# Antibody replacements against an HPr-rel-A system PqqD family protein

The target is an HPr-rel-A system PqqD family protein from Rhodoferax fermentans.

Target sequence, possibly a single domain: MTTWCCPRAKDLSLRIWSEGGVVFDDANAQLHELTPIAGEVLNQLLTGGSLTAHEILFNVLGEAPSAEEAVQMKQLLLHFKAMDIIECICLDSPATITTQQN

Starting antibody Fv, with the heavy and light chains each numbered sequentially: VH: EVQLLESGGGVVQPGGSLRLSCAASGFTFRAKIMNWVRQAPGRGLEWVSAINGSGVRTYYADSVKGRFTISRDNSKNTLYLQMNSLRAEDTAVYYCAKLTLKEEDDEFSTSLEYWGQGTLVTVSS VL: DIVMTQSPLSLPVTPGEPASISCRSSQSLEYSGGNNLLDWYLQKPGQSPQLLIYLASKRFSGVPDRFSGSGSGTDFTLKISRVEAEDVGVYYCMQALRLPFTFGQGTRLEIK

Predicted structure:
């Protein structure tokens, strides 16, 4: 099971509004435009901790995600990872990361 | 240990207002969806409202839309319910409840695992 | 909103006998991978509700194995194989698929 986190949070400046957002990466001076959903996803990861894709999706959507939504979220997360904005932690099967929800 | 403590209940007149609070401890409050659930005397449970961790998304039962406002202060680990235009049918014990999200072995669950003791709101003339 | 309907609403039981409570939803509660996001809660007299069953069939930590849940899609059942005096209270099903969450009306289990 894969969890996602943002170890580079201190390098990132996020601004969100109702129609979307932007994130500025101080390390490479890149500005990225965000959809409203992408902004909310990054906002969750910037507040700390590690989250699975399903946890991120329920927090954004207020509902258990469909298969199509899970695929779209994975694509978004991989896109952020490719931009070096977030990281993932993957454990070998059958071991899984149990997310602590204290 | 997760702890939720509601306060702010009391007796109010119809048309009045009341603000409920829920003090939370033992978990990372800012990351969790929080809920209000109510129970009229001798009646069943009714989910009332929820708010996501950031506070950007809020959800309401139809019976309270436009009258109740859920909010949170993540710096104080406190959940709020502002109740306006109160009616006799709003008389109930109001519970604060934490939603727990778990994913294990391709199984994803959502449950109200932790509940406060409740605070009584009585709307009477 | 997803409407949850329980039956019976009142369930008098002799101690030691089985009990069964039905819950139906107005929409399927099946989520990706065949899981059903349906919870059962018990509210004992004078107490806050407590989680008994999640994912339609999984017992929450500390729940005795005389409690079992089953069902899928829109039809769900909670069974108690041998009712004990401590099982008295009101049982609620809740759909946990999406906000707004919704509860069934409750089933009051009483010792007769």
């Amino acid at each position: 099971m894969t969890t996602w986190c943002c170890p580079r949070a201190k390098d990132l400046s996020l601004r969100i509004w109702s129609e979307g957002g932007v994130v500025f990466d101080d390390a490479n001076a890149q500005l990225h435009e965000l959809t409203p959903i992408a902004g909310e996803v990054l906002n969750q990861l910037l507040t700390g901790g590690s989250l699975t894709a399903h946890e991120i999706l329920f927090n954004v959507l207020g509902e258990a995600p469909s298969a199509e939504e899970a695929v779209q979220m994975k694509q978004l997360l991989l896109h952020f990872k490719a931009m070096d904005i977030i990281e993932c932690i993957c454990l070998d099967s059958p071991a899984t990361i149990t997310t602590q929800q204290n | 240990e997760v702890q939720l403590l509601e306060s702010g209940g009391g007796v109010v007149q119809p048309g009045g207002s009341l603000r409920l609070s829920c003090a939370a401890s033992g978990f990372t409050f800012r990351a969790k969806i929080m809920n209000w659930v109510r129970q009229a005397p001798g009646r069943g449970l009714e989910w009332v409202s929820a708010i996501n961790g950031s506070g950007v998304r809020t959800y309401y039962a139809d019976s309270v839309k436009g009258r109740f406002t859920i909010s949170r202060d993540n710096s104080k680990n406190t959940l709020y319910l502002q109740m306006n235009s109160l009616r006799a049918e709003d008389t109930a014990v109001y519970y604060c409840a934490k939603l727990t999200l778990k994913e294990e072995d391709d199984e994803f669950s959502t449950s109200l695992e932790y509940w406060g003791q409740g605070t009584l709101v009585t709307v009477s003339s | 909103d997803i409407v949850m309907t329980q039956s019976p609403l009142s369930l008098p039981v002799t101690p030691g006998e089985p009990a069964s409570i039905s819950c139906r939803s107005s929409q399927s509660l099946e989520y990706s991978g065949g899981n059903n996001l349906l919870d059962w809660y018990l509210q004992k007299p004078g107490q806050s509700p407590q989680l008994l069953i999640y994912l339609a069939s999984k017992r929450f930590s500390g729940v005795p194995d005389r409690f079992s849940g089953s069902g899928s899609g829109t039809d769900f059942t909670l069974k108690i194989s041998r009712v004990e005096a401590e099982d008295v209270g009101v049982y609620y099903c809740m759909q946990a698929l999406r906000l707004p969450f919704t509860f069934g009306q409750g089933t009051r289990l009483e010792i007769k």

All structures and binding outcomes here come from computational prediction, and none has been measured.

## Heavy T110E

The predicted affinity class for heavy T110E is severely compromised. Heavy Thr110 in CDR-H3 packs against target Phe58, but with glutamate the model cannot place the antibody reliably. A charge beside that aromatic ring is plausibly costly, though no dependable structure shows it.

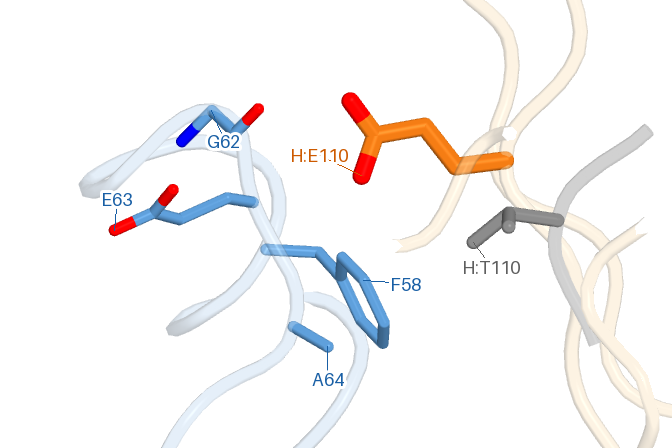
Heavy T110E near target Phe58, Gly62, Glu63 and Ala64, with the old side chain gray, the new one orange and target residues blue. These views use one predicted model apiece and draw its polar contacts as dashes; the text goes by what most predictions agree on, which may be fewer bonds.

## Heavy V56L

Heavy V56L is expected to raise affinity for the target. Heavy Val56 in CDR-H2 only grazes target Glu40. The longer leucine packs against it and reaches target Ile16 and Trp17 on a strand, probably covering hydrophobic surface that valine cannot.

Elsewhere, new hydrogen bonds link the heavy Ala31 backbone to target Gln44 and heavy Asn52 to the target Val60 backbone. Heavy Arg57 settles against target Leu61, while heavy Leu101 leaves target Glu55. This variant becomes the running best.

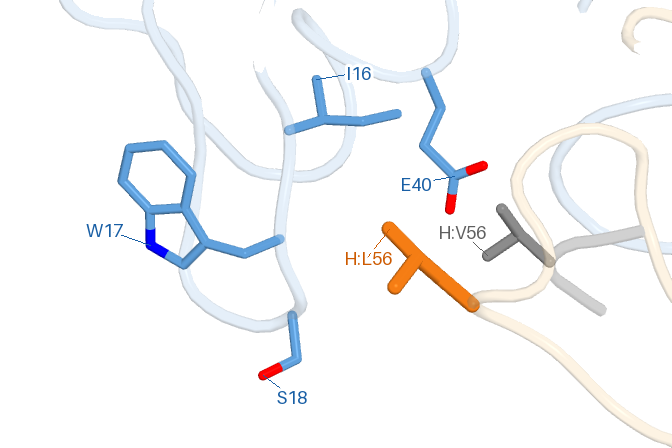
Heavy V56L with target Ile16, Trp17, Ser18 and Glu40.

## Heavy Y59L

Variant heavy Y59L is predicted to be roughly affinity-preserving. Heavy Tyr59 in CDR-H2 hydrogen-bonds to the backbone of target Leu61, whereas leucine finds no lasting contact. The bond looks dispensable, perhaps because water can take its place. The running best keeps tyrosine.

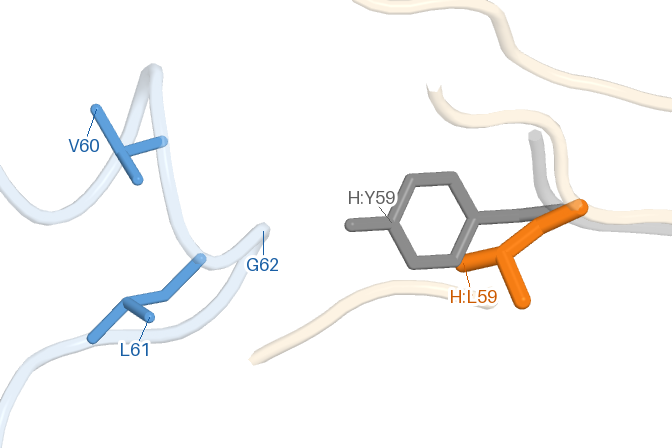
Heavy Y59L with target Val60, Leu61 and Gly62.

## Heavy I33V

Per the model, binding after heavy I33V moves sharply downward relative to the running best. Heavy Ile33 in CDR-H1 rests on target Phe58 and Asn59, both in a helix. Valine, one carbon shorter, holds only Asn59, and heavy Arg57 also loses target Leu61. That carbon seems necessary to reach the ring, so isoleucine stays.

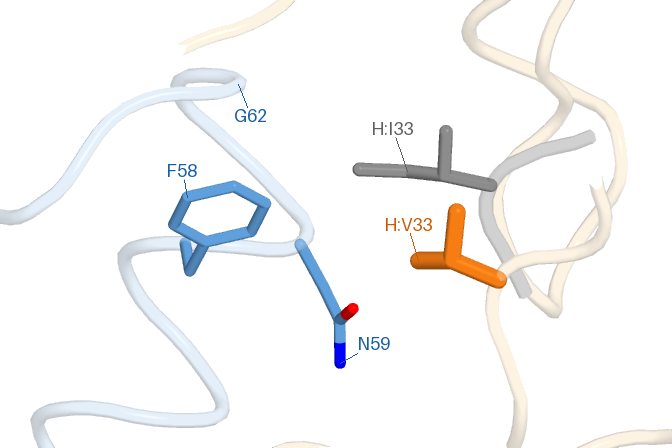
Heavy I33V with target Phe58, Asn59 and Gly62.

## Heavy L101V

The computed affinity class for heavy L101V is greatly improved. Heavy Leu101 in CDR-H3 packs on target Phe58 and Asn59. Valine keeps both and adds target Glu55, which heavy Phe108 gives up.

A compact, beta-branched side chain may sit more comfortably against this helix. The Glu55 contact alone is an unlikely explanation, since leucine also makes it in the Y59L and I33V variants. The running best now carries heavy V56L/L101V.

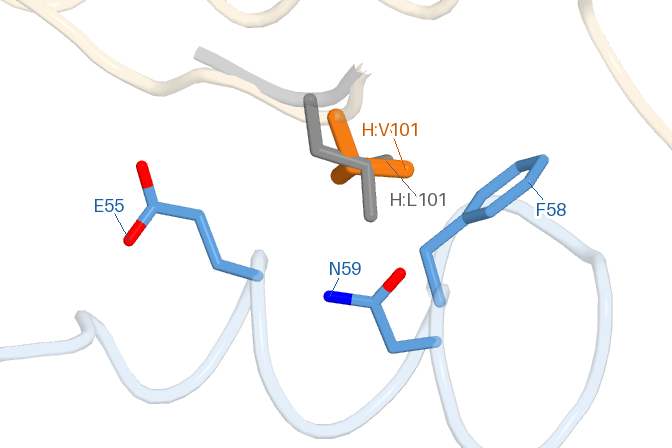
Heavy L101V with target Glu55, Phe58 and Asn59.

## Heavy E103Q

Heavy E103Q is expected to leave affinity about where it is. Heavy Glu103 in CDR-H3 lies against target Met1, Thr52, His54 and Glu55. It hydrogen-bonds to Thr52 and His54, and through its backbone to Glu55. Glutamine keeps everything except the His54 contacts, so neither those nor the charge appear essential. The replacement is not carried forward.

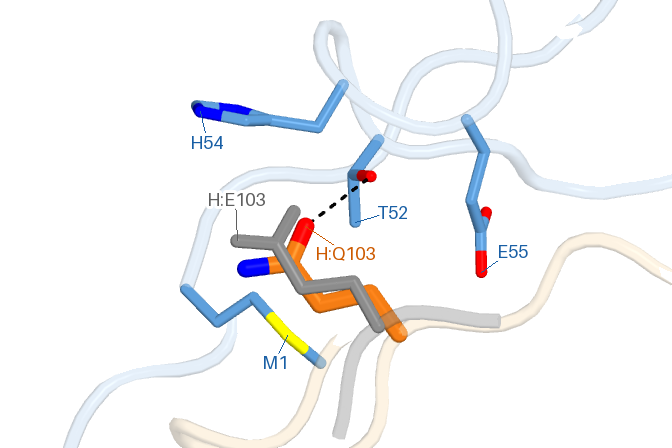
Heavy E103Q with target Met1, Thr52, His54 and Glu55.

## Heavy D106E

Variant heavy D106E is modelled as essentially affinity-preserving. Heavy Asp106 in CDR-H3 has no consistent partner on the target, and the longer glutamate merely brushes target Met1. A salt bridge appears between heavy Arg57 and target Glu40, without evident benefit. The running best is unchanged.

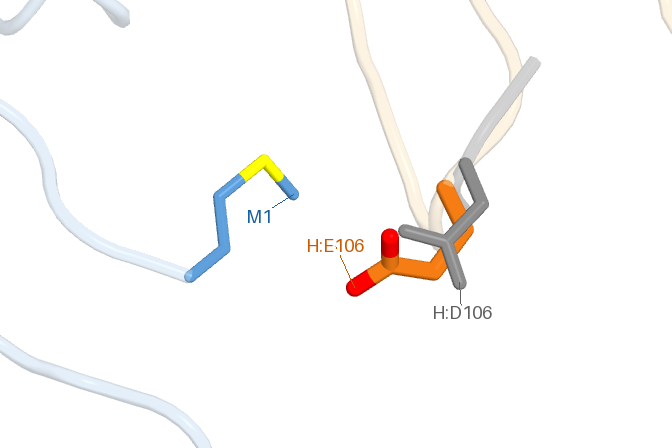
Heavy D106E with target Met1.

## Heavy T110W

Modelled binding after heavy T110W moves downward from the running best. Tryptophan retains the threonine's contact with target Phe58 and extends to target Ala64, but the light chain loosens. Light Tyr31 loses its hydrogen bond to target His54, light Arg98 leaves target Glu63, and light Leu99 loses its backbone bond with target Gly62.

The bulky ring may crowd the loop that the light chain holds. With glutamate also disfavored, this site seems to suit a small, neutral residue, and threonine stays.

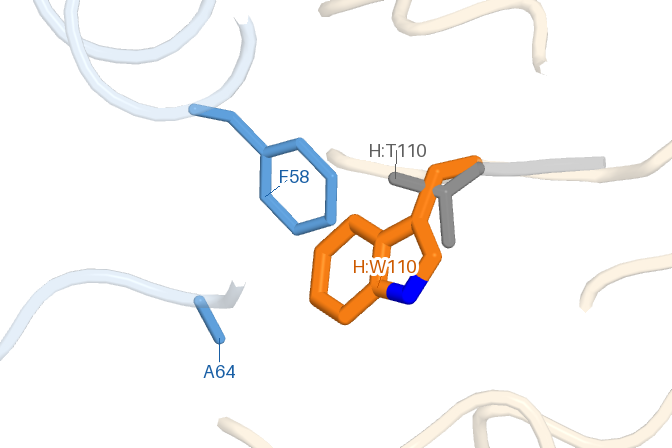
Heavy T110W with target Phe58 and Ala64.

## Heavy G53A

The predicted affinity class for heavy G53A is compromised. Heavy Gly53 in CDR-H2 makes glancing contact with target Asn43 and Asn59, and alanine adds only a faint touch on target Gln44. The contacts do not explain the drop, although the loop may need glycine's backbone freedom. Glycine is retained.

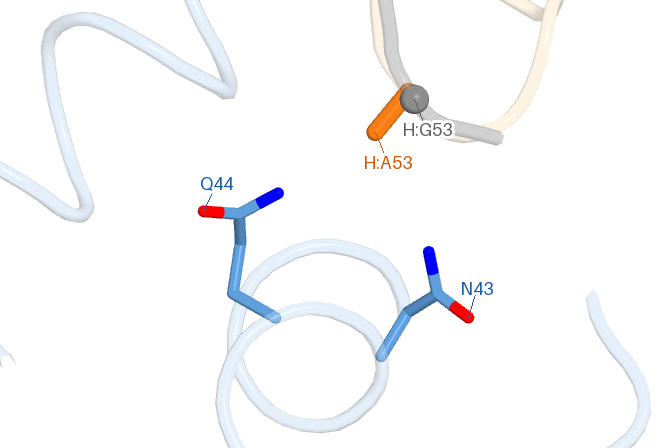
Heavy G53A with target Asn43 and Gln44.

## Heavy N52I

Heavy N52I is expected to lower affinity substantially. Heavy Asn52 in CDR-H2 hydrogen-bonds to target Glu40 and the target Val60 backbone. Isoleucine's side chain cannot form such bonds, and it packs on target Gln44 and Asn59 as the antibody shifts position.

The bonds from heavy Ser54 to target Glu40 and from heavy Ala31 to target Gln44 also disappear. New contacts by heavy Leu56 and Arg57 do not compensate. Asparagine probably keeps this polar region aligned, and it stays.

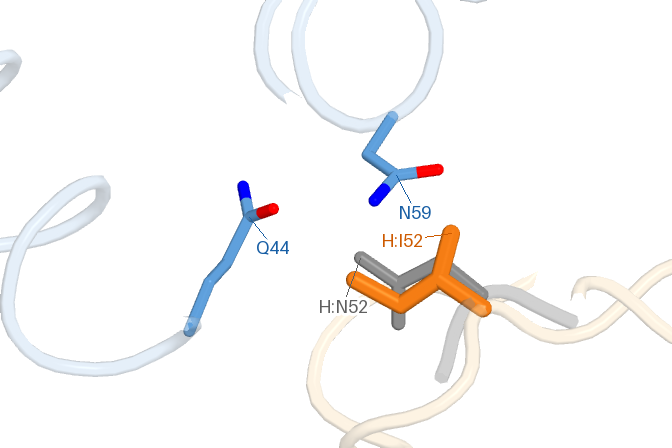
Heavy N52I with target Gln44 and Asn59, the old binder laid onto the new pose.

## Heavy V101K

Variant heavy V101K is predicted to be strongly affinity-lowering. Lysine forms a salt bridge with target Glu55 but abandons valine's packing on target Phe58 and Asn59. Nearby, heavy Glu103 loses its packing on target Met1 and Thr52 and its hydrogen bond to target His54.

The charge pair apparently cannot repay the lost fit. Leucine, valine and lysine together suggest that a short hydrophobic side chain belongs here, and the running best keeps valine.

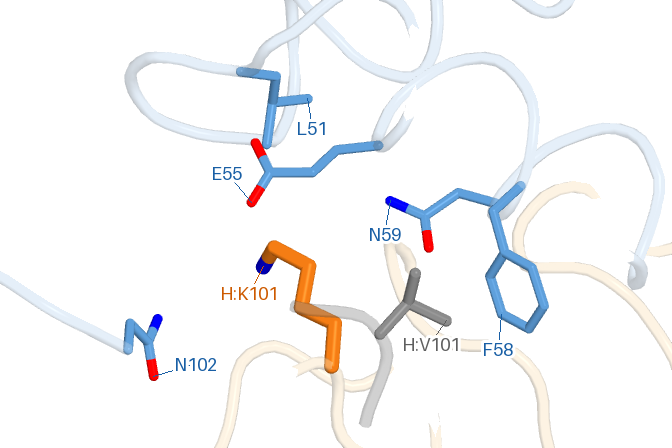
Heavy V101K with target Leu51, Glu55, Phe58, Asn59 and Asn102.

## Heavy D106S

Per the model, binding after heavy D106S moves neither up nor down to any clear degree. Serine, like aspartate, has no steady hold on the target. Taken with the glutamate result, this suggests a mostly exposed position where length and negative charge matter little. Aspartate remains.

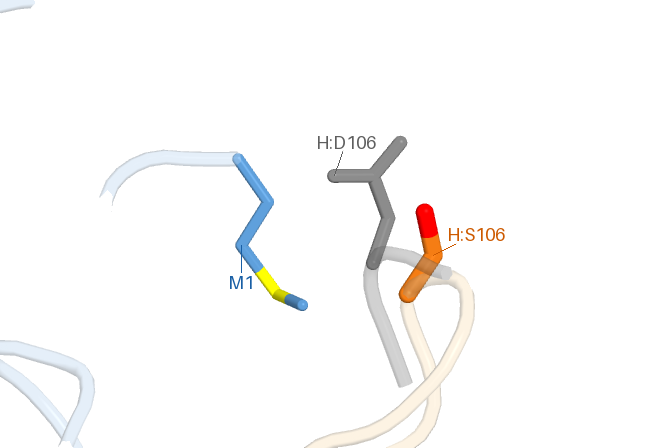
Heavy D106S with target Met1.

## Heavy A31K

The computed affinity class for heavy A31K is compromised. Heavy Ala31 in CDR-H1 packs on target Thr47 and hydrogen-bonds through its backbone to target Gln44. Lysine preserves the bond but lies against Gln44 instead of Thr47. A methyl group probably fits this helix surface better than a long, charged chain, so alanine stays.

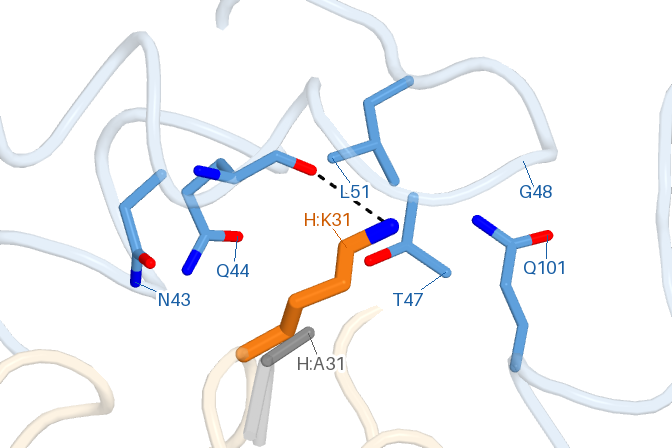
Heavy A31K with target Asn43, Gln44, Thr47, Gly48, Leu51 and Gln101.

## Heavy E104Y

Heavy E104Y is expected to leave affinity largely intact. Both glutamate and tyrosine at this CDR-H3 position only skim target Met1. The aromatic ring seems to find nothing to pack against, and the running best does not change.

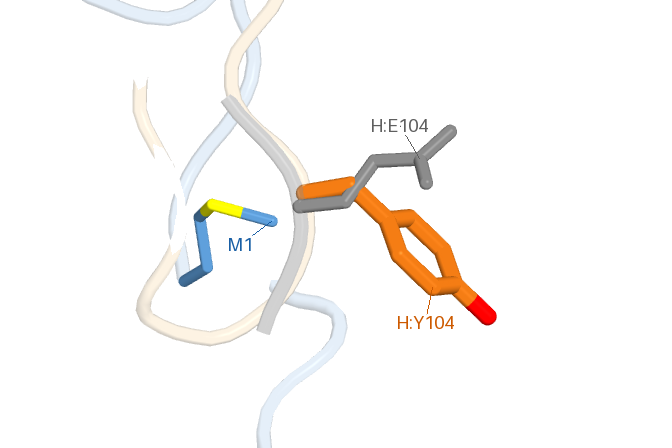
Heavy E104Y with target Met1.

## Light Y31L

Variant light Y31L is predicted to be affinity-lowering. Light Tyr31 in CDR-L1 packs on target Ala64 and Pro65, with hydrogen bonds to target His54 and the Pro65 backbone. Leucine keeps only Ala64. Tyrosine's ring and hydroxyl plausibly let it span the target's helix and loop, though this replacement removes both and cannot separate their roles. Tyrosine is kept.

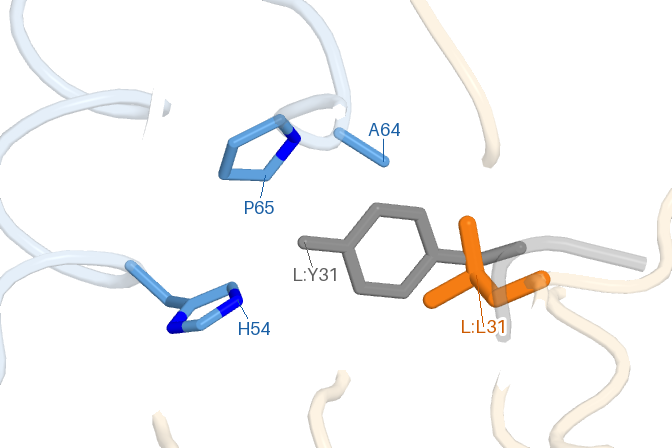
Light Y31L with target His54, Ala64 and Pro65.

## Heavy L99M

Modelled binding after heavy L99M falls far below the running best. Leucine and methionine at this CDR-H3 position both pack on target Phe58, so the contacts leave the loss unexplained. Branched leucine may brace the ring or its own loop better than flexible methionine. Leucine stays.

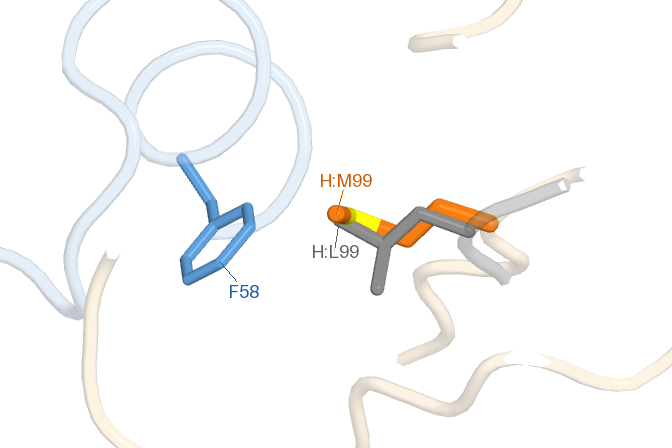
Heavy L99M with target Phe58.

## Light F101P

The predicted affinity class for light F101P is about unaltered. Light Phe101 in CDR-L3 packs on target Phe58, while proline has no stable target contact. Light Arg98 also leaves target Glu63, and light Leu99 loses its backbone bond with target Gly62. This particular contact with Phe58 appears to contribute little. Proline is not adopted.

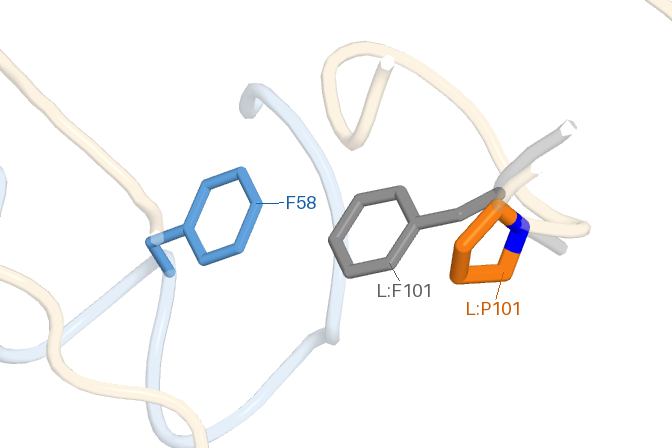
Light F101P with target Phe58.

## Light F101Y

Light F101Y is expected to raise affinity for the target. Tyrosine trades phenylalanine's packing on target Phe58 for a hydrogen bond to the target Gly62 backbone. The neighbors adjust: light Leu99 switches its backbone bond from target Gly62 to Glu63, light Leu97 gains packing on target Ala64, and light Arg98 comes off Glu63.

Proline also gives up Phe58 but gains no affinity in the model, so the hydroxyl and the resettled loop are the likely source of improvement. The salt bridge between heavy Arg57 and target Glu40 appears too, but it also occurs in neutral and weaker variants. Light F101Y joins the running best.

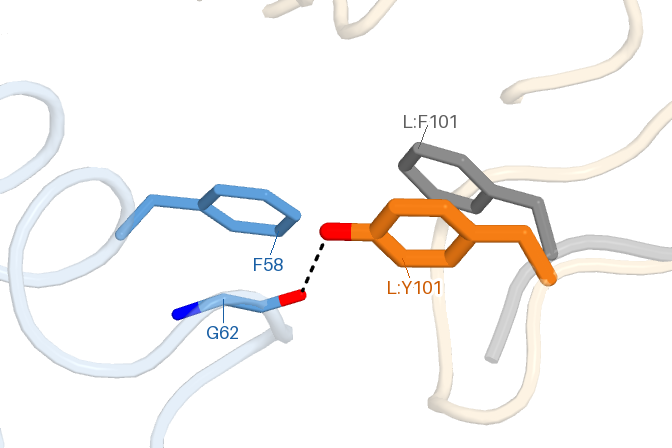
Light F101Y with target Phe58 and Gly62.

## The resulting design

The best design overall combines heavy V56L/L101V with light F101Y. It is predicted to bind far better than the starting antibody, and its interface is modelled with confidence.

Final sequences: VH: EVQLLESGGGVVQPGGSLRLSCAASGFTFRAKIMNWVRQAPGRGLEWVSAINGSGLRTYYADSVKGRFTISRDNSKNTLYLQMNSLRAEDTAVYYCAKLTVKEEDDEFSTSLEYWGQGTLVTVSS VL: DIVMTQSPLSLPVTPGEPASISCRSSQSLEYSGGNNLLDWYLQKPGQSPQLLIYLASKRFSGVPDRFSGSGSGTDFTLKISRVEAEDVGVYYCMQALRLPYTFGQGTRLEIK

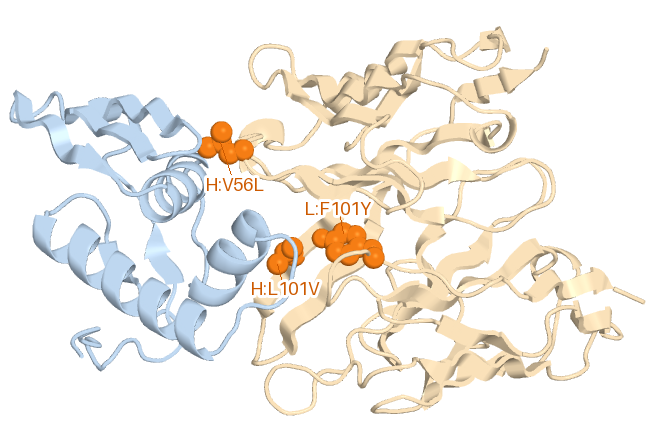
The whole final complex, with the target pale blue, the binder pale orange and side chains that differ from the start as orange spheres.

## What this target wants from a binder

The predictions favor closely fitted, uncharged side chains around target Phe58: isoleucine at heavy 33, leucine at heavy 99, valine at heavy 101 and threonine at heavy 110. Even conservative replacements can matter greatly here.

Around target Glu40, they favor the hydrogen bonds of heavy Asn52, glycine at heavy 53, and a leucine at heavy 56 that reaches target Ile16 and Trp17. Small heavy Ala31 suits target Thr47. Along the target loop from Gly62 to Pro65, tyrosine is preferred at light 31 and light 101, the latter bonding to the target backbone. Heavy 59, 103, 104 and 106 tolerate the replacements tried.

The predictions argue against charge or excess bulk beside target Phe58, shortening heavy Ile33, making heavy Asn52 hydrophobic, and trading snug packing for a salt bridge.